# Fitting a nanobody to PAI 1, mutation by mutation

A glutamate sat among the greasy side chains of a helix, a negative charge on an otherwise oily stretch of surface. It belonged to the target, protease synthase and sporulation negative regulatory protein PAI 1 from Clostridium, and facing it was a nanobody of 116 residues. Every structure and binding outcome here came from prediction, not measurement.

Target sequence: MKVALKKCTLNDLFTLKELSIINYVDTYGQDNTPVNMAKYIDKSFSVEKLSREIINENSGVYFMYIDDMLGGYVKLNKYKAQKDIKNPRSMEIEKIYILKDYQGKDIVEEFIEQVIKVARNDSKEFIWLGICERNDREISFYERNGFKEIGKHSFKVGEKLETKFIMHKYIK

Starting nanobody: QLQLVESGGGLVQAGGSMRLSCAASGTFSFATMGWHRQAPGKQRELVAKIIRGIPLYDDSVKGRFTISRDNTKNTVYLQMNSLKVEDTAVYYCAATPIRNLGPVYWGQGTQVTVSS

Structure prediction before any mutation:
Amino acid sequence: MKVALKKCTLNDLFTLKELSIINYVDTYGQDNTPVNMAKYIDKSFSVEKLSREIINENSGVYFMYIDDMLGGYVKLNKYKAQKDIKNPRSMEIEKIYILKDYQGKDIVEEFIEQVIKVARNDSKEFIWLGICERNDREISFYERNGFKEIGKHSFKVGEKLETKFIMHKYIK
Amino acid sequence: QLQLVESGGGLVQAGGSMRLSCAASGTFSFATMGWHRQAPGKQRELVAKIIRGIPLYDDSVKGRFTISRDNTKNTVYLQMNSLKVEDTAVYYCAATPIRNLGPVYWGQGTQVTVSS
Repeated sequence: MKVALKKCTLNDLFTLKELSIINYVDTYGQDNTPVNMAKYIDKSFSVEKLSREIINENSGVYFMYIDDMLGGYVKLNKYKAQKDIKNPRSMEIEKIYILKDYQGKDIVEEFIEQVIKVARNDSKEFIWLGICERNDREISFYERNGFKEIGKHSFKVGEKLETKFIMHKYIK
Repeated sequence: QLQLVESGGGLVQAGGSMRLSCAASGTFSFATMGWHRQAPGKQRELVAKIIRGIPLYDDSVKGRFTISRDNTKNTVYLQMNSLKVEDTAVYYCAATPIRNLGPVYWGQGTQVTVSS
């Protein structure tokens, strides 16, 4: 299988909106009603919000193509757009989504390699992401792919305190 | 060969109701089905679509139009209530296959005319 990344432009806005909606529904659909999900989608994936994400100079949204078919996307942040680490030599993987039809270990590993190429081309030394501490399966996956925990960050979800591991991979 | 066939258009008085349907030929599954419209002298614009079972509407039709889908028949419906003269347009069915989000398949269109 051939995996390629292409950076989104404003011409891709509606395609990105559809992928974002599909990702949201595939991730949270069993825990939500269609009415509540439609309200969230209208607010969170508005044309206005997605346009701002596309044009942000410190972010990039990239489509993933699998054998020339659109199969997912990734959002990468640098400099001030990074959420927890603001190191100028690092790049954050904020969002990664692969359509259910393409989900598999080999596809995700190839996707990570393509992200590393983007980061190297931008002279970055690290890639990093946050993973909920309860998600042992994802933590183990990234550890097997050379990521290492370097910290924790606690944040509130409503009144609950949640913790994520900050995991990074040196790519130089 | 994929074909989308619209039906249910025609003439209706303002304040009235109309139901459009669109059936896809064959056994293809679609990730998205929906409706667009094109009024005379205007560009084609989104009216409503269903993505993964979630209905989404343009602001101009919210509360008046309802989109629904019968996946067993590969058919999408648009119930249009409280119709206004500005709803007059050719309505096009649109569908995107599950494995490829890029190409949109279009029907031939059905005229909806709302008279005052």

Positions are counted straight along each chain, without an antibody numbering scheme. At the start, the binder's CDR2 loop lay against the target's helices, pairing binder K49 with that glutamate, E18, and binder R52 with target D26. CDR3 touched target L19, I22 and M69. Each candidate was made from the best design so far, called the parent.

## I to W at position 51

With this CDR2 mutation present, the binder's hold was predicted to loosen sharply. Binder I51 had nestled against target E18, I21 and I22, whereas the tryptophan version could not be placed reliably. The large ring was probably too bulky for that spot.

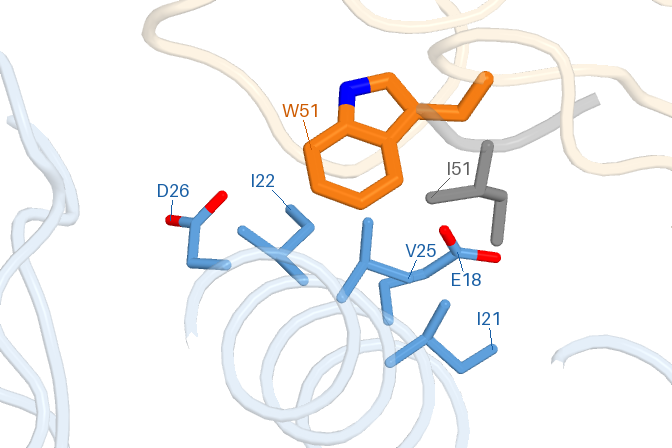
I to W at position 51, with the old side chain in gray, the new one in orange and target residues including E18, I21 and I22 in blue. The close-ups each come from a single predicted structure, whose polar contacts are dashed; a bond that most other predictions lack is treated as absent in the text.

## T to N at position 32 and R to Y at position 52

This candidate looked like a far worse binder than the parent in the prediction. Binder T32, in CDR1, had only grazed target E18, but R52 had rested on target I22 and V25 and formed a salt bridge with D26. No dependable complex emerged. Losing the charge was a plausible cause, though neither mutation was tested alone.

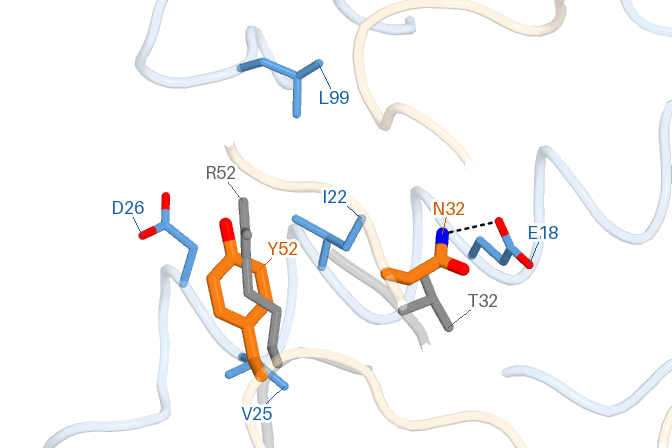
T to N at position 32 and R to Y at position 52, near target E18, I22, V25 and D26.

## I to L at position 54

Leucine here left the predicted hold tighter than the parent's. Binder I54 had touched target V25, P34, M37, A38 and I41; L54 kept V25, P34 and M37. Meanwhile binder L56 reached target A38, and binder R99 met target M69. Moving the side chain's branch away from the backbone may have let CDR2 settle better. This candidate became the parent.

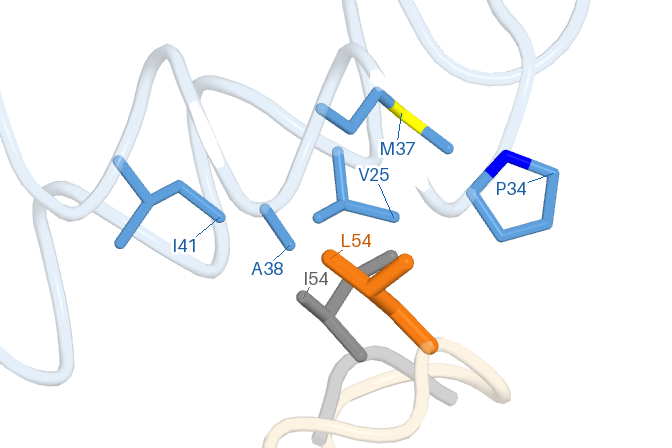
I to L at position 54, beside target V25, P34, M37, A38 and I41.

## A to S at position 31 and P to R at position 103

Provided both mutations were present, the hold was expected to tighten. Binder position 31, in CDR1, skimmed target I22 before and after, and position 103, in CDR3, had no lasting contact either way. Binder I98 newly met target L99, but the mutated residues' own contacts did not explain the gain. Both were carried forward.

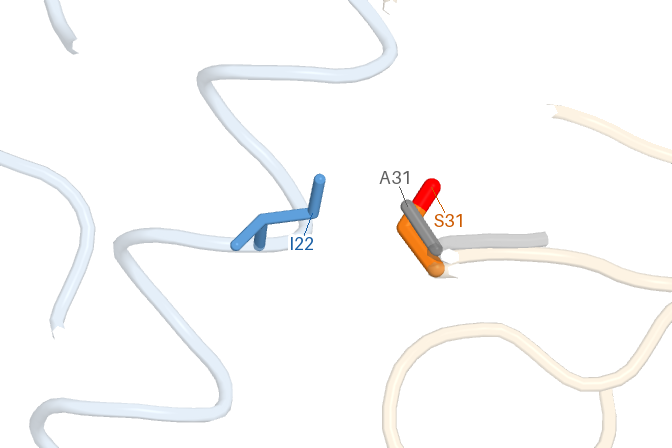
A to S at position 31, next to target I22.

## R to Y at position 52 and L to M at position 54

This variant was modelled as a much poorer binder than the parent. Binder R52 had by now formed salt bridges with target D26 and D101, while L54 covered target V25, P34 and M37. As before with a neutral tyrosine at 52, no reliable arrangement appeared, which cast suspicion on the loss of arginine.

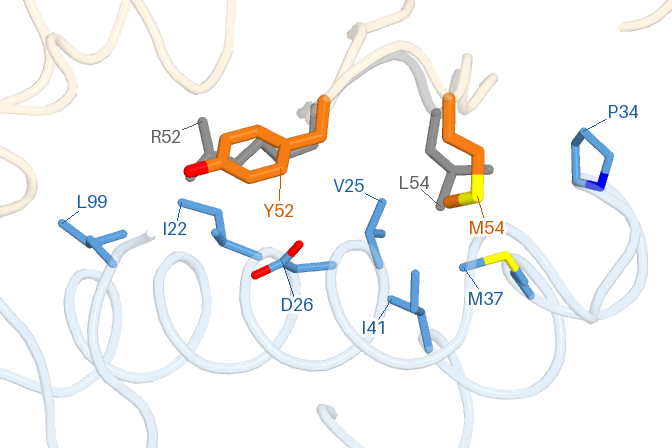
R to Y at position 52 and L to M at position 54, with target V25, D26, P34 and M37.

## L to F at position 54 and L to V at position 56

These mutations left the computed hold far looser than the parent's. Binder F54 touched the same target residues as leucine had, but V56 gave up target A38 and I41, and binder I98 came off target L99. Valine was probably too short, although the ring at 54 could also have hurt.

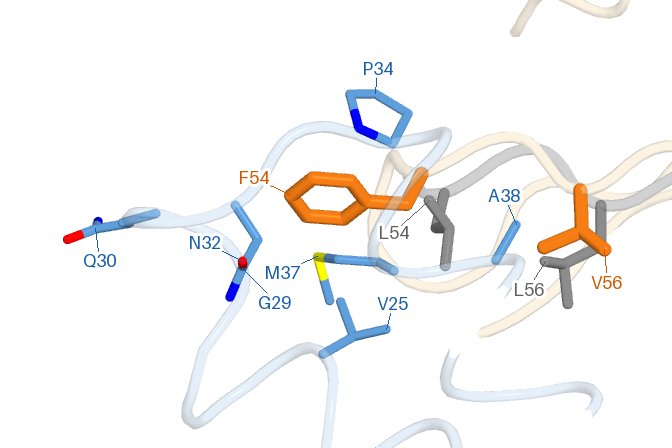
L to F at position 54 and L to V at position 56, near target V25, P34, M37 and A38.

## L to I at positions 54 and 56

With both isoleucines in place, predicted binding weakened greatly. Binder I54 took over target A38, leaving I56 with only target I41. Elsewhere, binder K62 gained a salt bridge and R99 a backbone hydrogen bond, but R52 lost its packing against target D26 and I98 left target L99. Undoing the earlier gain at 54 probably accounted for part of the drop.

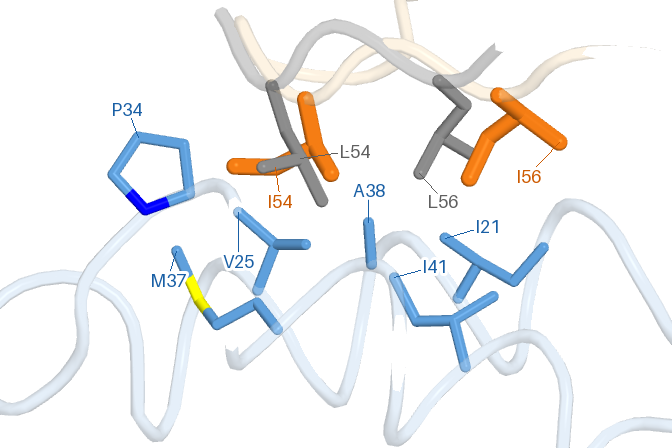
L to I at positions 54 and 56, facing target V25, P34, M37, A38 and I41.

## K to Y at position 49 and R to M at position 99

The prediction made this candidate look like a worse binder than the parent. Binder Y49 leaned on target I21 in place of lysine's salt bridge to E18, and M99 merely brushed target M69 and Y102, where arginine had rested on M69. Binder R52 also lost its pairing with target D101. New contacts, including a hydrogen bond from binder T96 to target E18, apparently did not compensate.

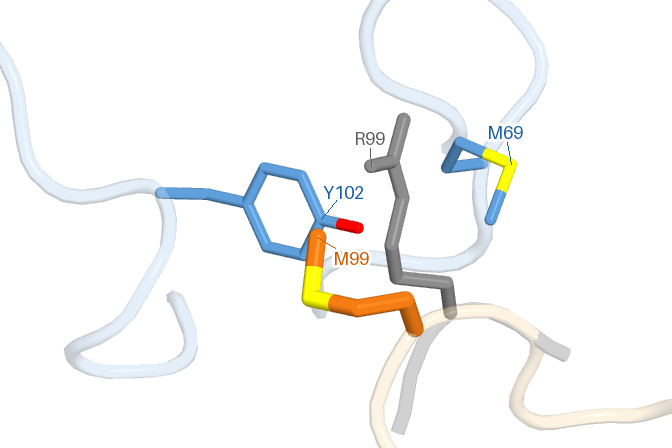
R to M at position 99, beside target M69 and Y102.

## L to M at position 54 and L to V at position 56

This pair left the modelled hold much weaker than the parent's. Binder M54 traded target V25 for A38, and V56 again made no lasting contact. Two poor candidates sharing that valine suggested that position 56 needed leucine's reach.

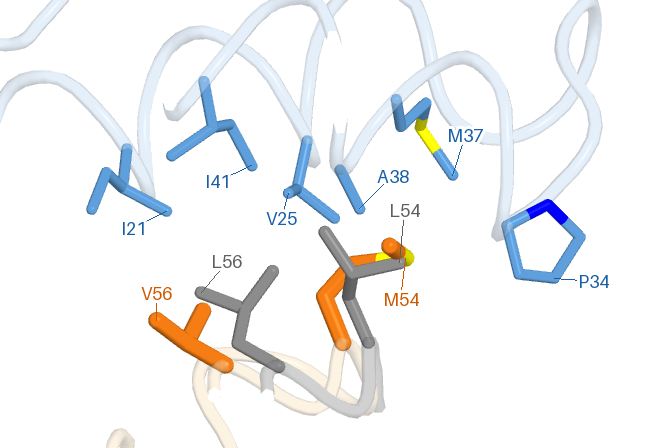
L to M at position 54 and L to V at position 56, with target V25, P34, M37, A38 and I41.

## I to F at position 51

With phenylalanine here, the hold was expected to loosen drastically. Binder F51 kept target E18 and I21 but lost I22. Binder R52 also slipped off target V25, and binder L101 off target I22. As with tryptophan, an aromatic ring seemed to fit this helix face poorly.

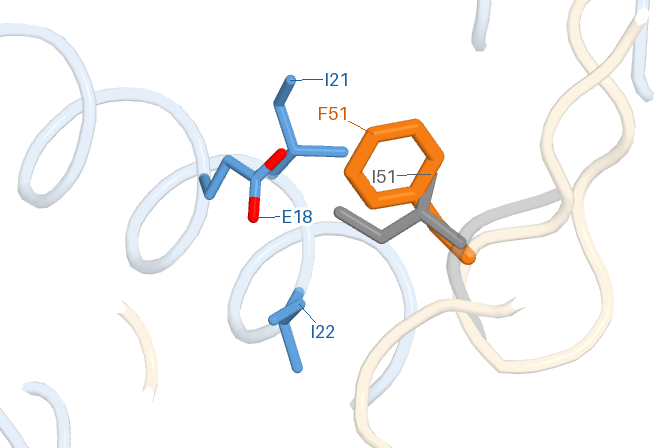
I to F at position 51, against target E18, I21 and I22.

## T to I at position 96 and G to E at position 102

This CDR3 variant looked like a better binder than the parent in the model. Binder T96 had lacked a stable contact, and G102 had only grazed target T15. Now I96 lay against target F14 and E18, while E102 rested on target Y65 and L70 and hydrogen bonded to Y65. Binder V104 also reached target F14, though L101 left target I22.

A greasy side chain suits a phenylalanine neighbor, and a carboxylate suits a tyrosine hydroxyl, so either mutation could have helped. Both entered the new parent.

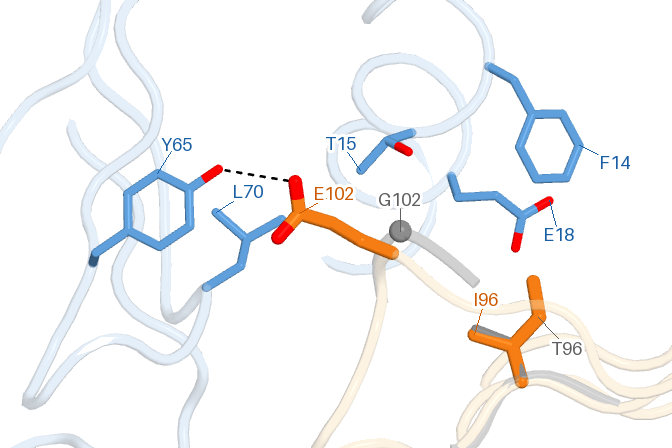
T to I at position 96 and G to E at position 102, with target F14, T15, E18, Y65 and L70.

## L to W at position 101

Tryptophan left the predicted hold far looser than the parent's. Binder L101 had touched target L99; W101 instead spread across target T15, E18, L19 and L70. Binder I98 lost target L99 too, and binder R99 lost its hydrogen bond to target Y102. The ring apparently won its contacts at the expense of the surrounding loop.

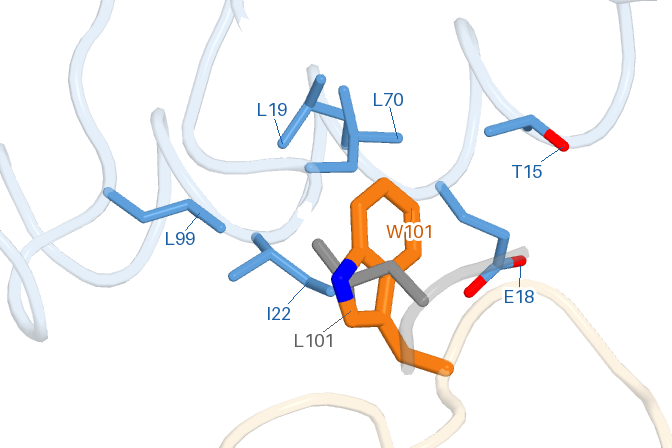
L to W at position 101, among target T15, E18, L19, L70 and L99.

## T to N at position 32 and L to Y at position 54

With these mutations, computed binding fell steeply. Binder N32 kept the hydrogen bond that threonine now made to target E18, and Y54 retained leucine's partners. The losses lay elsewhere: binder I51, I98 and R99 gave up interactions with target E18, L99 and Y102, respectively. The bulkier tyrosine may have shifted the binder, but asparagine could not be cleared.

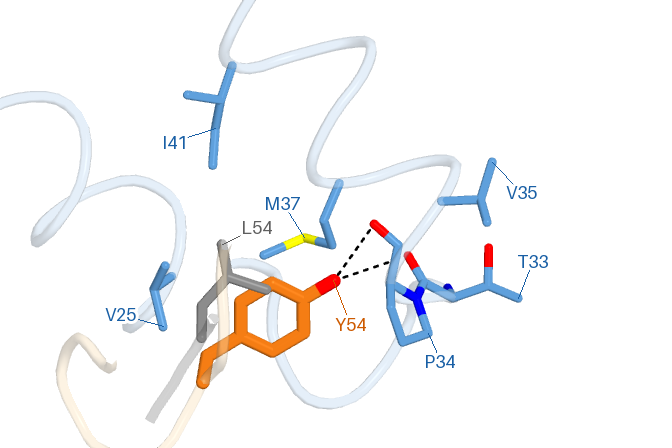
L to Y at position 54, near target V25, P34 and M37.

## T to S at position 32 and P to L at position 97

This candidate was predicted to bind neither better nor worse than the parent. Binder S32 preserved the hydroxyl and the hydrogen bond to target E18, while position 97 had no persistent contact with either side chain. The shifts elsewhere seemed to matter little overall, and the parent stayed.

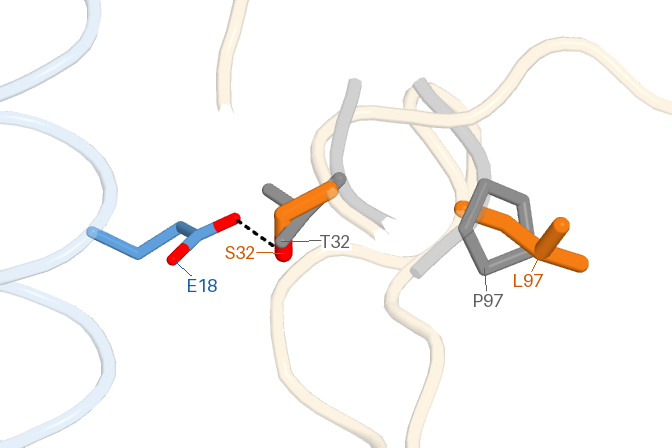
T to S at position 32 and P to L at position 97, with target E18.

## S to F at position 31 and R to H at position 99

These mutations left the modelled hold looser than the parent's. Binder F31 lost serine's faint touch on target I22. H99 kept contact with target Y102 and, in place of arginine's hydrogen bond there, bonded to target D101 and the backbone of L70. However, binder I51 and I96 came away from target E18, and binder L101 from target L99. That lost packing may have outweighed the new polar contacts.

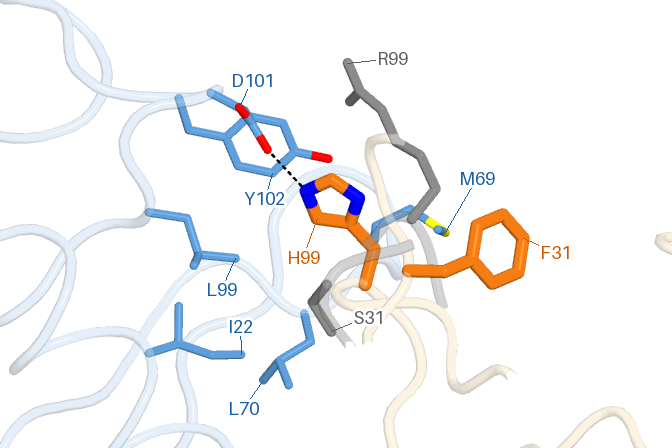
S to F at position 31 and R to H at position 99, near target I22, M69, L70, D101 and Y102.

## K to N at position 49 and N to I at position 100

Provided this pair was present, the hold was predicted to loosen. Binder N49, shorter and neutral, lost the salt bridge to target E18. Binder N100 had hardly reached target M69, and isoleucine found no regular partner. Binder I51 and E102 shed some packing as well. The missing charge seemed the likelier cause.

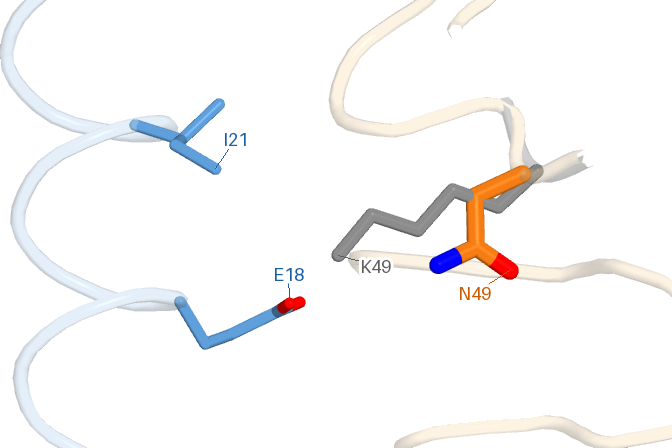
K to N at position 49, beside target E18 and I21.

## K to S at position 49 and E to L at position 102

This variant looked like a far weaker binder than the parent in the computation. Binder S49 did not reach target E18. L102 lay against target T15, Y65 and L70, but could not make glutamate's hydrogen bond to Y65. Binder I98 also left target L99, and R99 lost its hydrogen bond to target Y102. Added greasy contact seemed a poor substitute for the polar links.

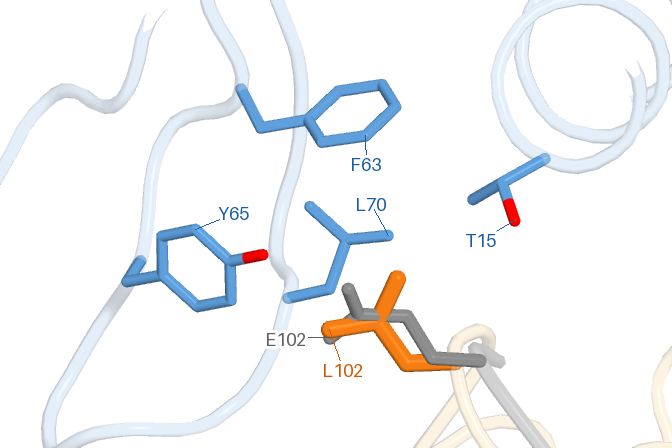
E to L at position 102, with target T15, F63, Y65 and L70.

## I to N at position 51 and R to E at position 52

Together these left the predicted hold far looser than the parent's. Binder I51 had covered target E18, I21 and I22, and R52 had paired with target D26 and D101. The candidate could not be docked convincingly. A polar side chain at a greasy spot and an acid facing other acids were both plausible reasons.

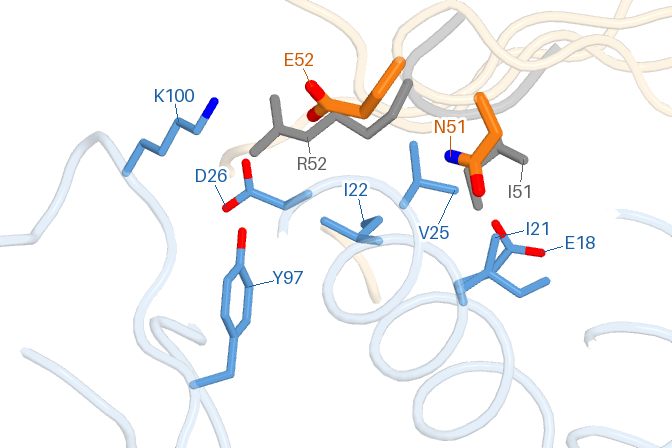
I to N at position 51 and R to E at position 52, near target E18, I21, I22, D26 and K100.

## The resulting design

The best design carried I to L at position 54, A to S at position 31, P to R at position 103, T to I at position 96 and G to E at position 102. It was predicted to bind far better than the start, with a confidently modelled interface.

Final sequence: QLQLVESGGGLVQAGGSMRLSCAASGTFSFSTMGWHRQAPGKQRELVAKIIRGLPLYDDSVKGRFTISRDNTKNTVYLQMNSLKVEDTAVYYCAAIPIRNLERVYWGQGTQVTVSS

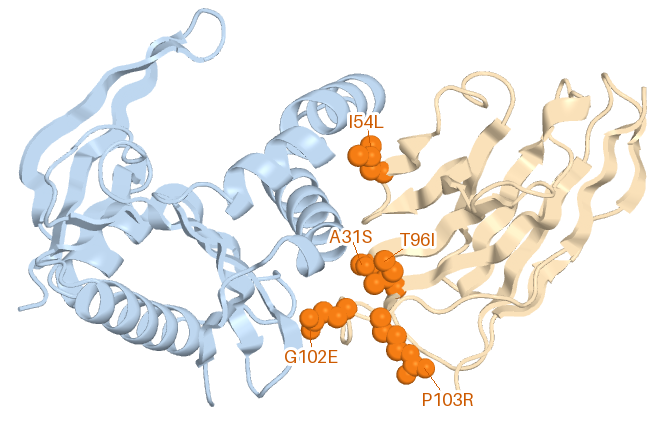
The whole final complex, with the target in pale blue, the binder in pale orange and side chains that differ from the start as orange spheres.

## What this target wants

The predictions favored positive charges opposite the target's acids: binder K49 for target E18, and binder R52 for target D26 and D101. Every candidate that replaced either did worse, though always alongside another mutation. A small hydroxyl side chain at binder position 32 also suited target E18.

On the helices, they favored closely fitted aliphatic side chains: binder I51 against target I21 and I22, binder L54 against target V25, P34 and M37, and binder L56 against target A38 and I41. In CDR3, the preferred arrangement put greasy I96 and V104 on target F14, and I98 and L101 on target L99. Binder E102 and R99 supplied hydrogen bonds to target Y65 and Y102, respectively.

The clearest things to avoid were aromatic rings at binder position 51 and tryptophan at 101. Paired mutations also argued against rings or methionine at 54, and valine or isoleucine at 56. Extra contacts at one position were no guarantee of better predicted binding when neighboring residues lost theirs.